User: What surface does this minibinder cover on its target, the UPF0178 protein GX173_10945 from Eubacteriales?

Target: MISIAPQLEHSSDQPEPVRRRPTIRVDAAACPVSVRHTLDRMARSRQLALVYYLDENHELTPDYGQVQQVGQGHDAVDMALINHVESGDLVVTQDYGLAALVLARRGEAIHPGGRVFNDQNIDQLLFERHLSAKARRAGHRTSNPRRRKSTDDKSFAAQLRTILDRWATLG

Starting binder: QKELRNILVKIFLIFLILFQKLRKKFKKKGDPEKLKEEKKYFRFYFRRFRKLFRKIEEGGEASEEDVKRLREEMENFFKQFQ

Predicted starting complex, target first:
Amino acid sequence: MISIAPQLEHSSDQPEPVRRRPTIRVDAAACPVSVRHTLDRMARSRQLALVYYLDENHELTPDYGQVQQVGQGHDAVDMALINHVESGDLVVTQDYGLAALVLARRGEAIHPGGRVFNDQNIDQLLFERHLSAKARRAGHRTSNPRRRKSTDDKSFAAQLRTILDRWATLG
Amino acid sequence: QKELRNILVKIFLIFLILFQKLRKKFKKKGDPEKLKEEKKYFRFYFRRFRKLFRKIEEGGEASEEDVKRLREEMENFFKQFQ
């Protein structure tokens, strides 16, 4: 007869808890002013929690969102975001590694240019990013570093709207 | 646990750096077959990181030993290319 001691681990068979209202969490260093204005406007109109993460060397006074200043260090913002993100939250970042970690915590991630990260595309995007950077460094530069375009603002706003409208139907 | 999660995050960031270095080495040699192999190894380890990270978040059997084992496997893998 095998005796099984009680365990404290979670069971995958248990029903998921009632979903709490998601928070938008932002790597502020990744966001142009236009993206911050869009975030403030759309979060305000929906009464959503919006948090900008900064290291101690930067300042920001957003029109709506809250600011969370974190310690100094190479990874301080990344660590704070990962430790704060909860299932269903949205993280705004241009760092593909951070996006991958957010997805692993069952969060959502969006690039300030409008690209939505997901489990199906993230490993290929990480691989493609390294290839593109390598090609530019190998002396085959045909153009200047890319600048943010006005179509990026529209793309970001459209994708953000889609995500936040979906959140409204989850209640 | 938060402490184990933070350790795994740091190992993942190191993994990204090490694979970037490996890709630079294979690209410098101009060997497209090695670059294809690098992509396969990247995907293999990336999927293992995601599995373990989610196991820790769900409160499963994951332990410091599982994280240590993954770190050691990666270190041994990268040593063969030094």

Reply: A mostly helical patch. The binder's first two helices lie across target M79, G97, A100, L101, A104, L126 and F127, bordered by charged R105, R106, D119 and D123. All structures and binding outcomes here come from computation, not experiment.

User: Each variant builds on the current lead, initially the starting binder. In helix 2, binder F53 rests against target A104. Is F53Y affinity-enhancing, affinity-reducing or neutral?

Reply: Affinity-reducing, by prediction. No reliable pose emerges, perhaps because the added hydroxyl suits this nonpolar spot poorly.

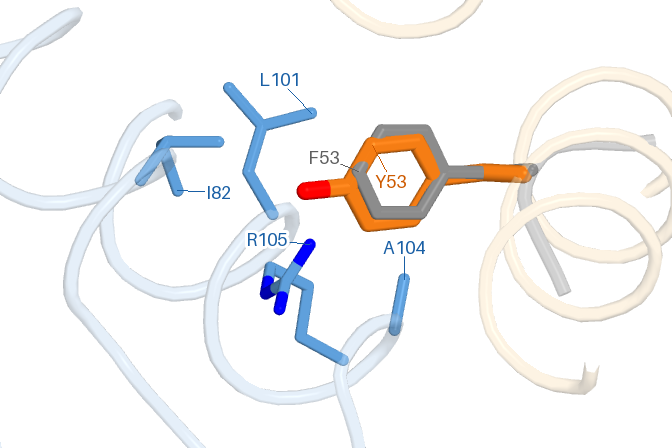
F53Y laid onto the earlier pose near target I82, L101, A104 and R105, with the old side chain gray, the new orange and target residues blue. Here and below, any dashes link polar atoms that lie close in one sampled model; some don't hold up in repeat predictions, and the text doesn't count them.

User: Binder F46 contacts target A100, I122, D123 and L126, while binder E58 forms a salt bridge with target R106. How does F46H with E58R stack up against the current lead?

Reply: Behind it computationally, with uncertain placement. Lost hydrophobic packing or the charge reversal could be responsible.

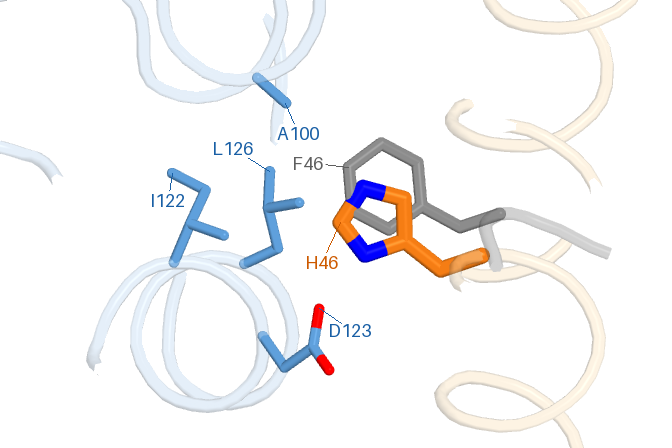
F46H beside target A100, I122, D123 and L126.

User: Binder K27 in helix 1 and G60 in a loop have no lasting target contact. What would you expect K27W with G60R to do to binding?

Reply: Probably nothing. Neither new residue engages the target, though binder L35 now meets target F127. Neither substitution carries forward.

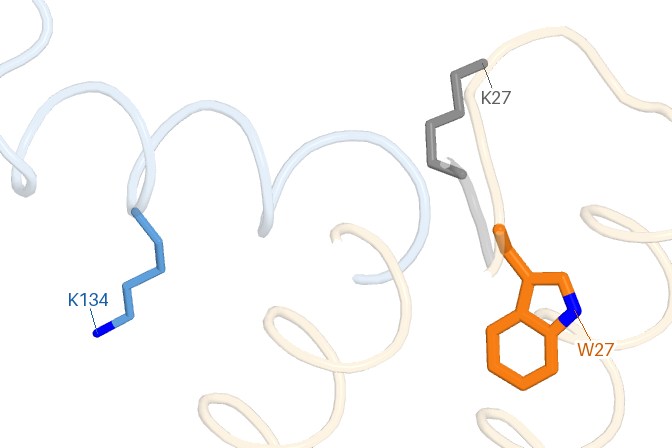
K27W near target K134.

User: Statement: E58K alone, replacing the binder's partner for target R106, would impair recognition. True?

Reply: True, as modelled. The pose becomes unreliable, plausibly because repulsion replaces the salt bridge.

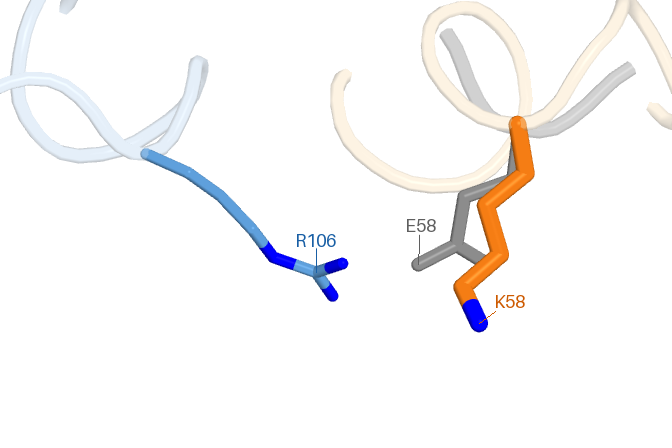
E58K beside target R106.

User: Binder Q20, in helix 1, grazes target H130. How would you classify Q20L?

Reply: Predicted to reduce affinity, with no settled pose. This edge may prefer a polar residue, but such a light contact explains little.

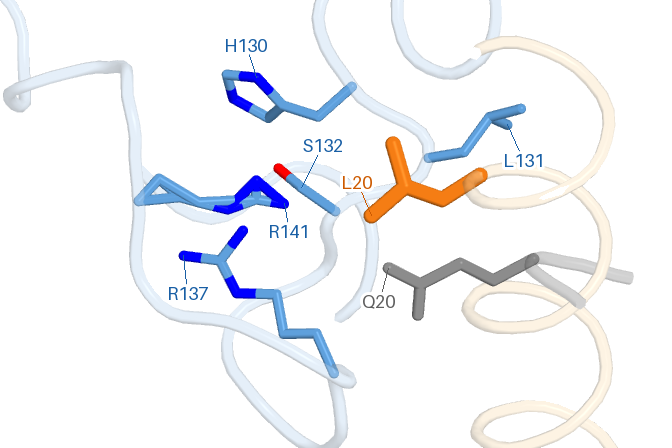
Q20L near target H130, L131 and S132.

User: Binder K10 brushes target M79, and binder F42 leans on target L126. How does K10R with F42L compare?

Reply: It ranks behind the current lead, without a dependable model. Leucine may cover less surface than the ring, but the substitutions cannot be separated.

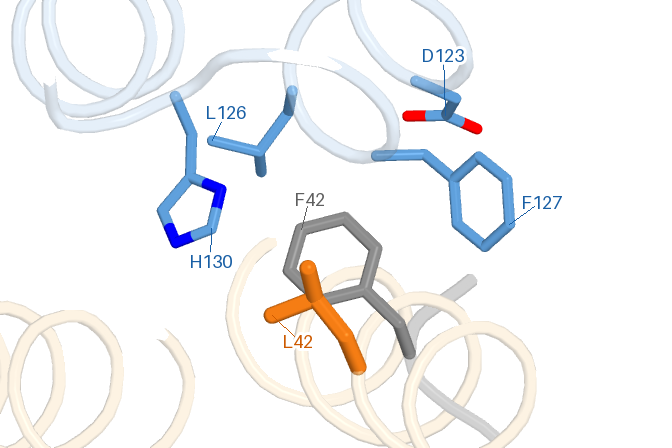
F42L near target D123, L126, F127 and H130.

User: Binder G59 sits in the loop, with no consistent target contact. What should G59R do to binding?

Reply: Probably weaken it, leaving the placement unresolved. Contacts don't explain this, though the turn may need glycine's flexibility.

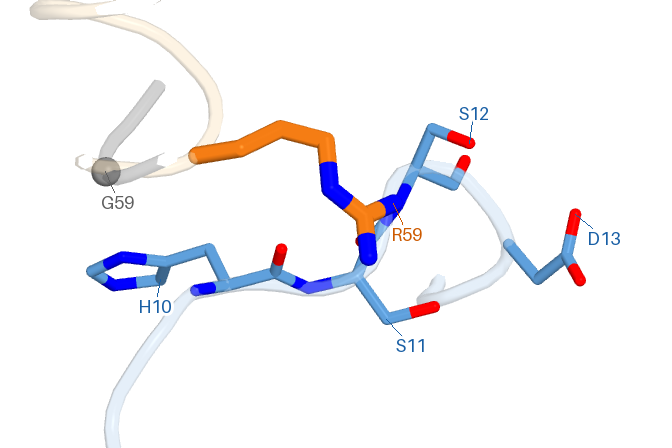
G59R laid onto the earlier pose near target H10, S11, S12 and D13.

User: In helix 1, binder L16 skims target G97 and binder R23 lies against target F127. Would L16M with R23K impair recognition?

Reply: Yes, by prediction, and the pose is doubtful. Lysine lacks arginine's flat group for stacking on a ring, but methionine could equally be responsible.

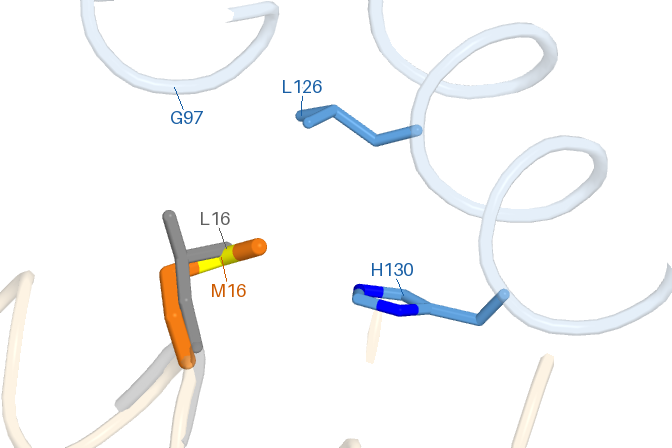
L16M laid onto the earlier pose near target G97, L126 and H130.

User: Classify E58N, which makes the binder's partner for target R106 uncharged.

Reply: Affinity-reducing in the model, with no trustworthy pose. Since asparagine and lysine both lose ground, the negative charge itself likely matters.

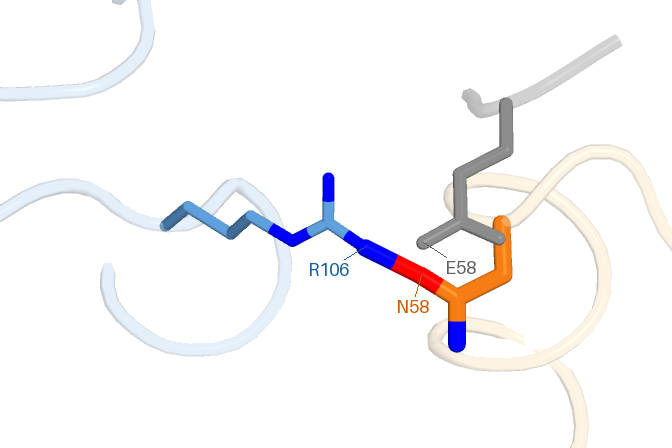
E58N beside target R106.

User: Binder R54 makes a salt bridge to target D119, while G59 has no regular partner. How does R54V with G59R stack up?

Reply: Behind the current lead computationally, and not reliably placed. G59R is unfavorable alone, so the cost of R54V is unknown.

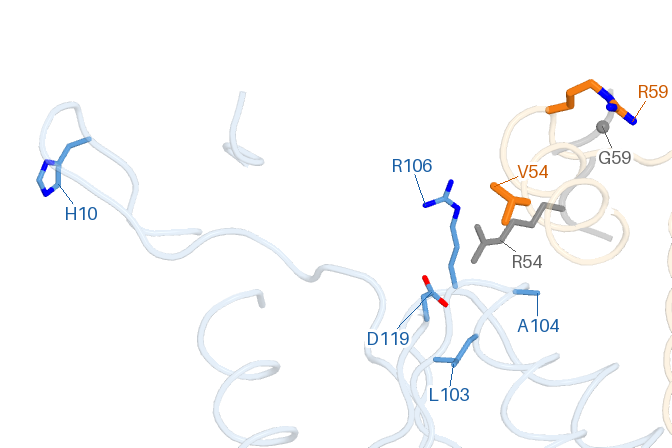
R54V and G59R near target H10, A104, R106 and D119.

User: Binder R5 hydrogen-bonds to target N83 and touches the like-charged target R105. What would you expect from R5G?

Reply: Probably weaker binding, with no convincing pose. Losing the hydrogen bond and loosening helix 1 may outweigh any relief from repulsion.

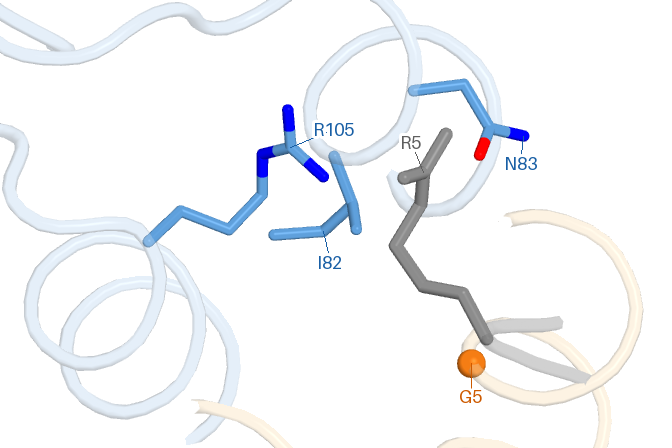
R5G laid onto the earlier pose near target I82, N83 and R105.

User: Binder L13, in helix 1, only just reaches target D75. Statement: L13Y would impair recognition. True?

Reply: Not true; predicted recognition improves greatly, and this becomes the current lead. Y13 hydrogen-bonds to target D78 and nestles against it and L101, while binder K10 settles onto target M79. Tyrosine seems to fill space leucine leaves open, offering a ring to the nonpolar surface and a hydroxyl to the acid.

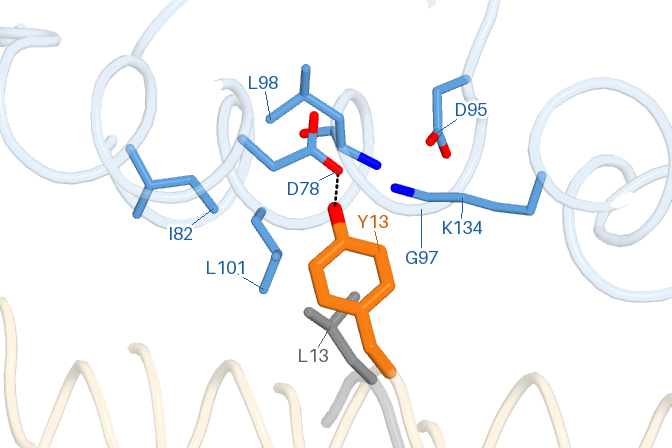
L13Y among target D78, G97, L98 and L101.

User: Binder F12 now covers target G97, L101 and L126, and binder F42 covers target L126 and F127. Classify F12D with F42L.

Reply: Strongly affinity-reducing by prediction, with no credible pose. Burying a charge against nonpolar residues is probably costly, although F42L may contribute.

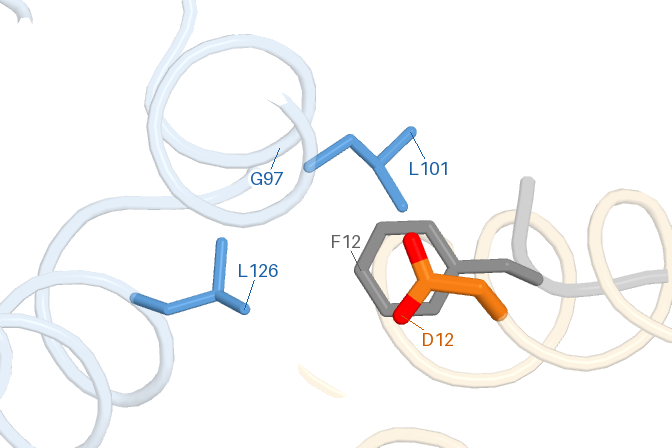
F12D laid onto the earlier pose near target G97, L101 and L126.

User: Binder R50 and E57, in helix 2, form salt bridges with target D119 and R105 respectively. How does R50I with E57V compare?

Reply: Ahead in predicted binding, so both join Y13 in the current lead. I50 sits against target A104, and V57 against R105. Binder F53 gains target I82, Y13 trades L101 for G97, and binder K2 and N6 lose their contact and hydrogen bond, respectively, with target N83. A broader hydrophobic face may be worth more than those salt bridges, though neither substitution can be credited alone.

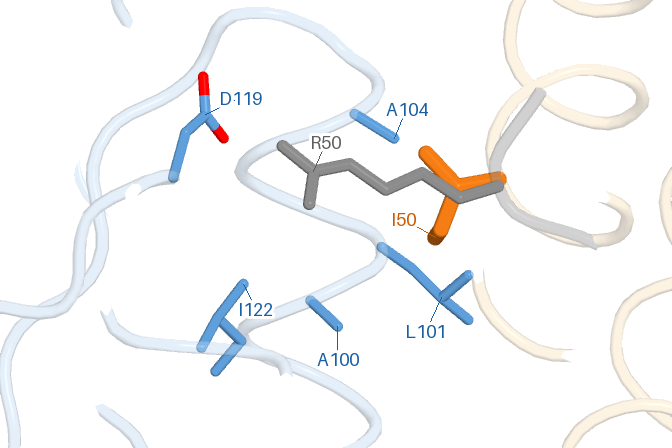
R50I near target A100, L101, A104 and D119.

User: What would you expect F42M to do, where the binder's ring meets target L126 and F127?

Reply: Probably weaken binding. M42 keeps both partners and binder L16 gains target H130, so the contacts alone don't explain it. A rigid ring may fit better than a flexible chain, consistent with the leucine variants.

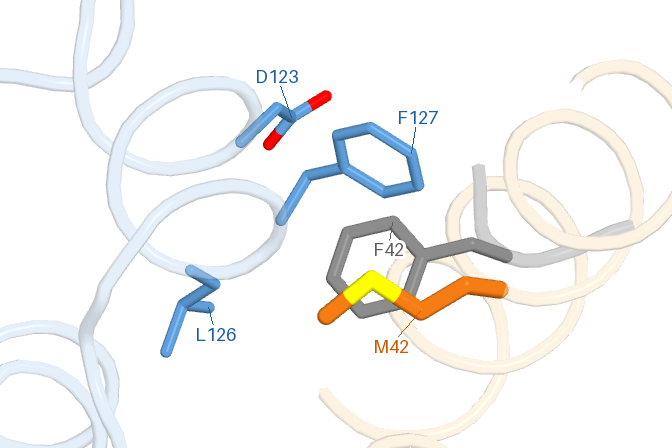
F42M beside target D123, L126 and F127.

User: Binder F12 rests on target G97 and L101, while K27 has no stable partner. Statement: F12Y with K27E would impair recognition. True?

Reply: True, and severely so in the prediction, which yields no firm pose. The hydroxyl may crowd a snug nonpolar site, but this pair alone cannot assign the cause.

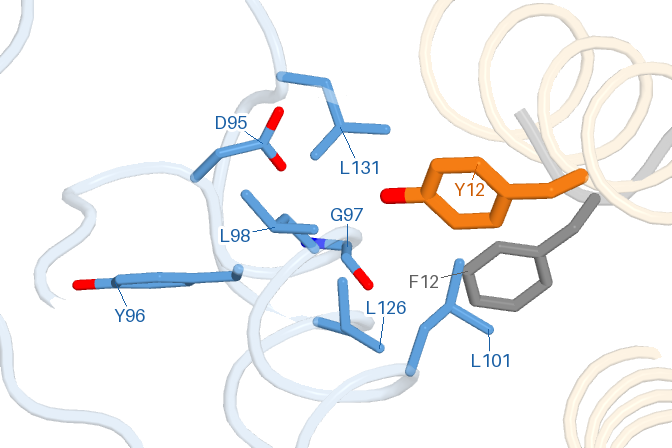
F12Y laid onto the earlier pose near target G97, L98, L101 and L126.

User: Classify K27E alone, at that noncontacting binder position.

Reply: Neutral by prediction, and not kept. E27 also stays clear of the target, which points to F12Y as the source of the preceding drop.

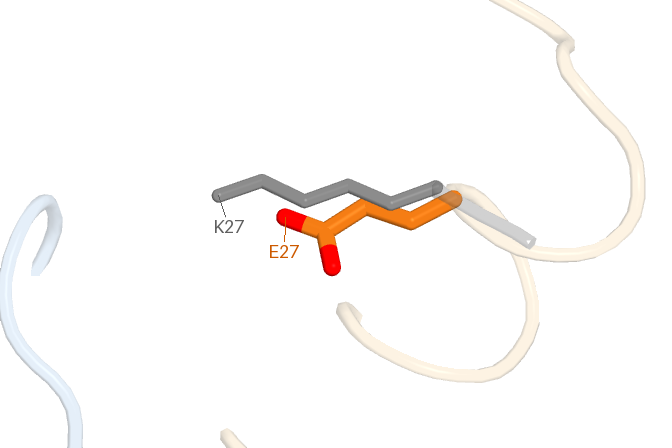
K27E, with no target residue close enough to draw.

User: Binder I17, in helix 1, makes no persistent target contact. How does I17K stack up against the current lead?

Reply: Roughly level computationally, so the lead stands. K17 finds no steady partner either, which likely explains the tolerance. Binder R23 gains target E128, while binder Q20 loses target H130.

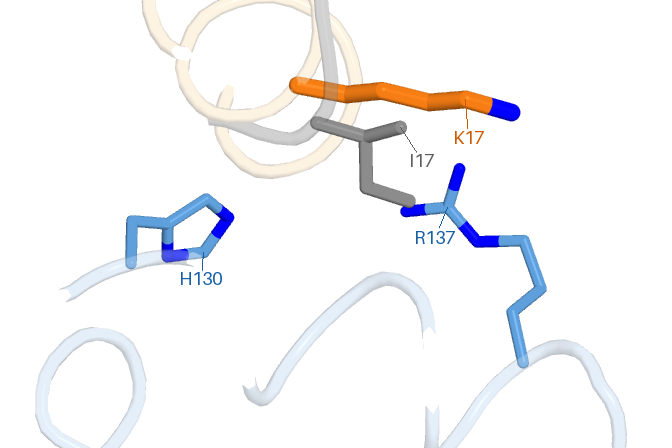
I17K near target H130 and R137.

User: Which design is best overall?

Reply: The one carrying L13Y, R50I and E57V, predicted to bind far better than the start, with a confidently modelled interface. In that model, Y13 touches target G97 and hydrogen-bonds to the backbone of L98, so its polar partner varies between predictions.

Final binder: QKELRNILVKIFYIFLILFQKLRKKFKKKGDPEKLKEEKKYFRFYFRRFIKLFRKIVEGGEASEEDVKRLREEMENFFKQFQ

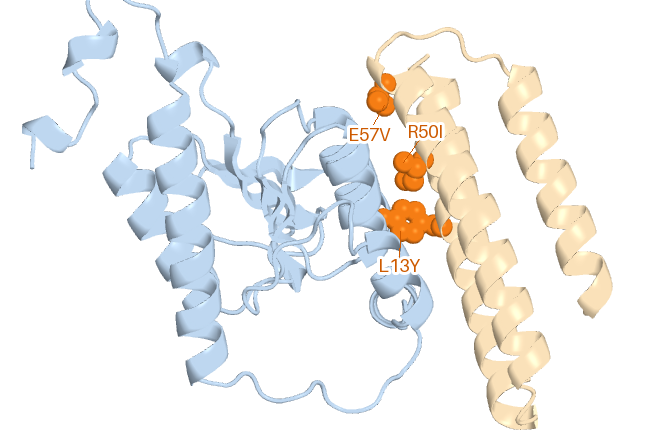
The final complex, with the target pale blue, the binder pale orange and the substituted side chains as orange spheres.

User: What does this target want from a binder?

Reply: The predictions favor an aromatic core: binder F12 over target G97 and L101, F42 against L126 and F127, F53 by A104, and tyrosine at 13, where both ring and hydroxyl find partners. Binder F46 also lies in this core, though it is never changed alone. As a pair, aliphatic residues at binder 50 and 57 are preferred to the original charged ones.

At the rim, the models favor an acid at binder 58 facing target R106, arginine at 5 by target N83, glutamine at 20 and glycine at loop position 59. Binder 17 and 27 tolerate the substitutions tried. The predictions advise against adding hydroxyls at 12 or 53, putting charge at 12, giving up the ring at 42, or making 58 neutral or positive.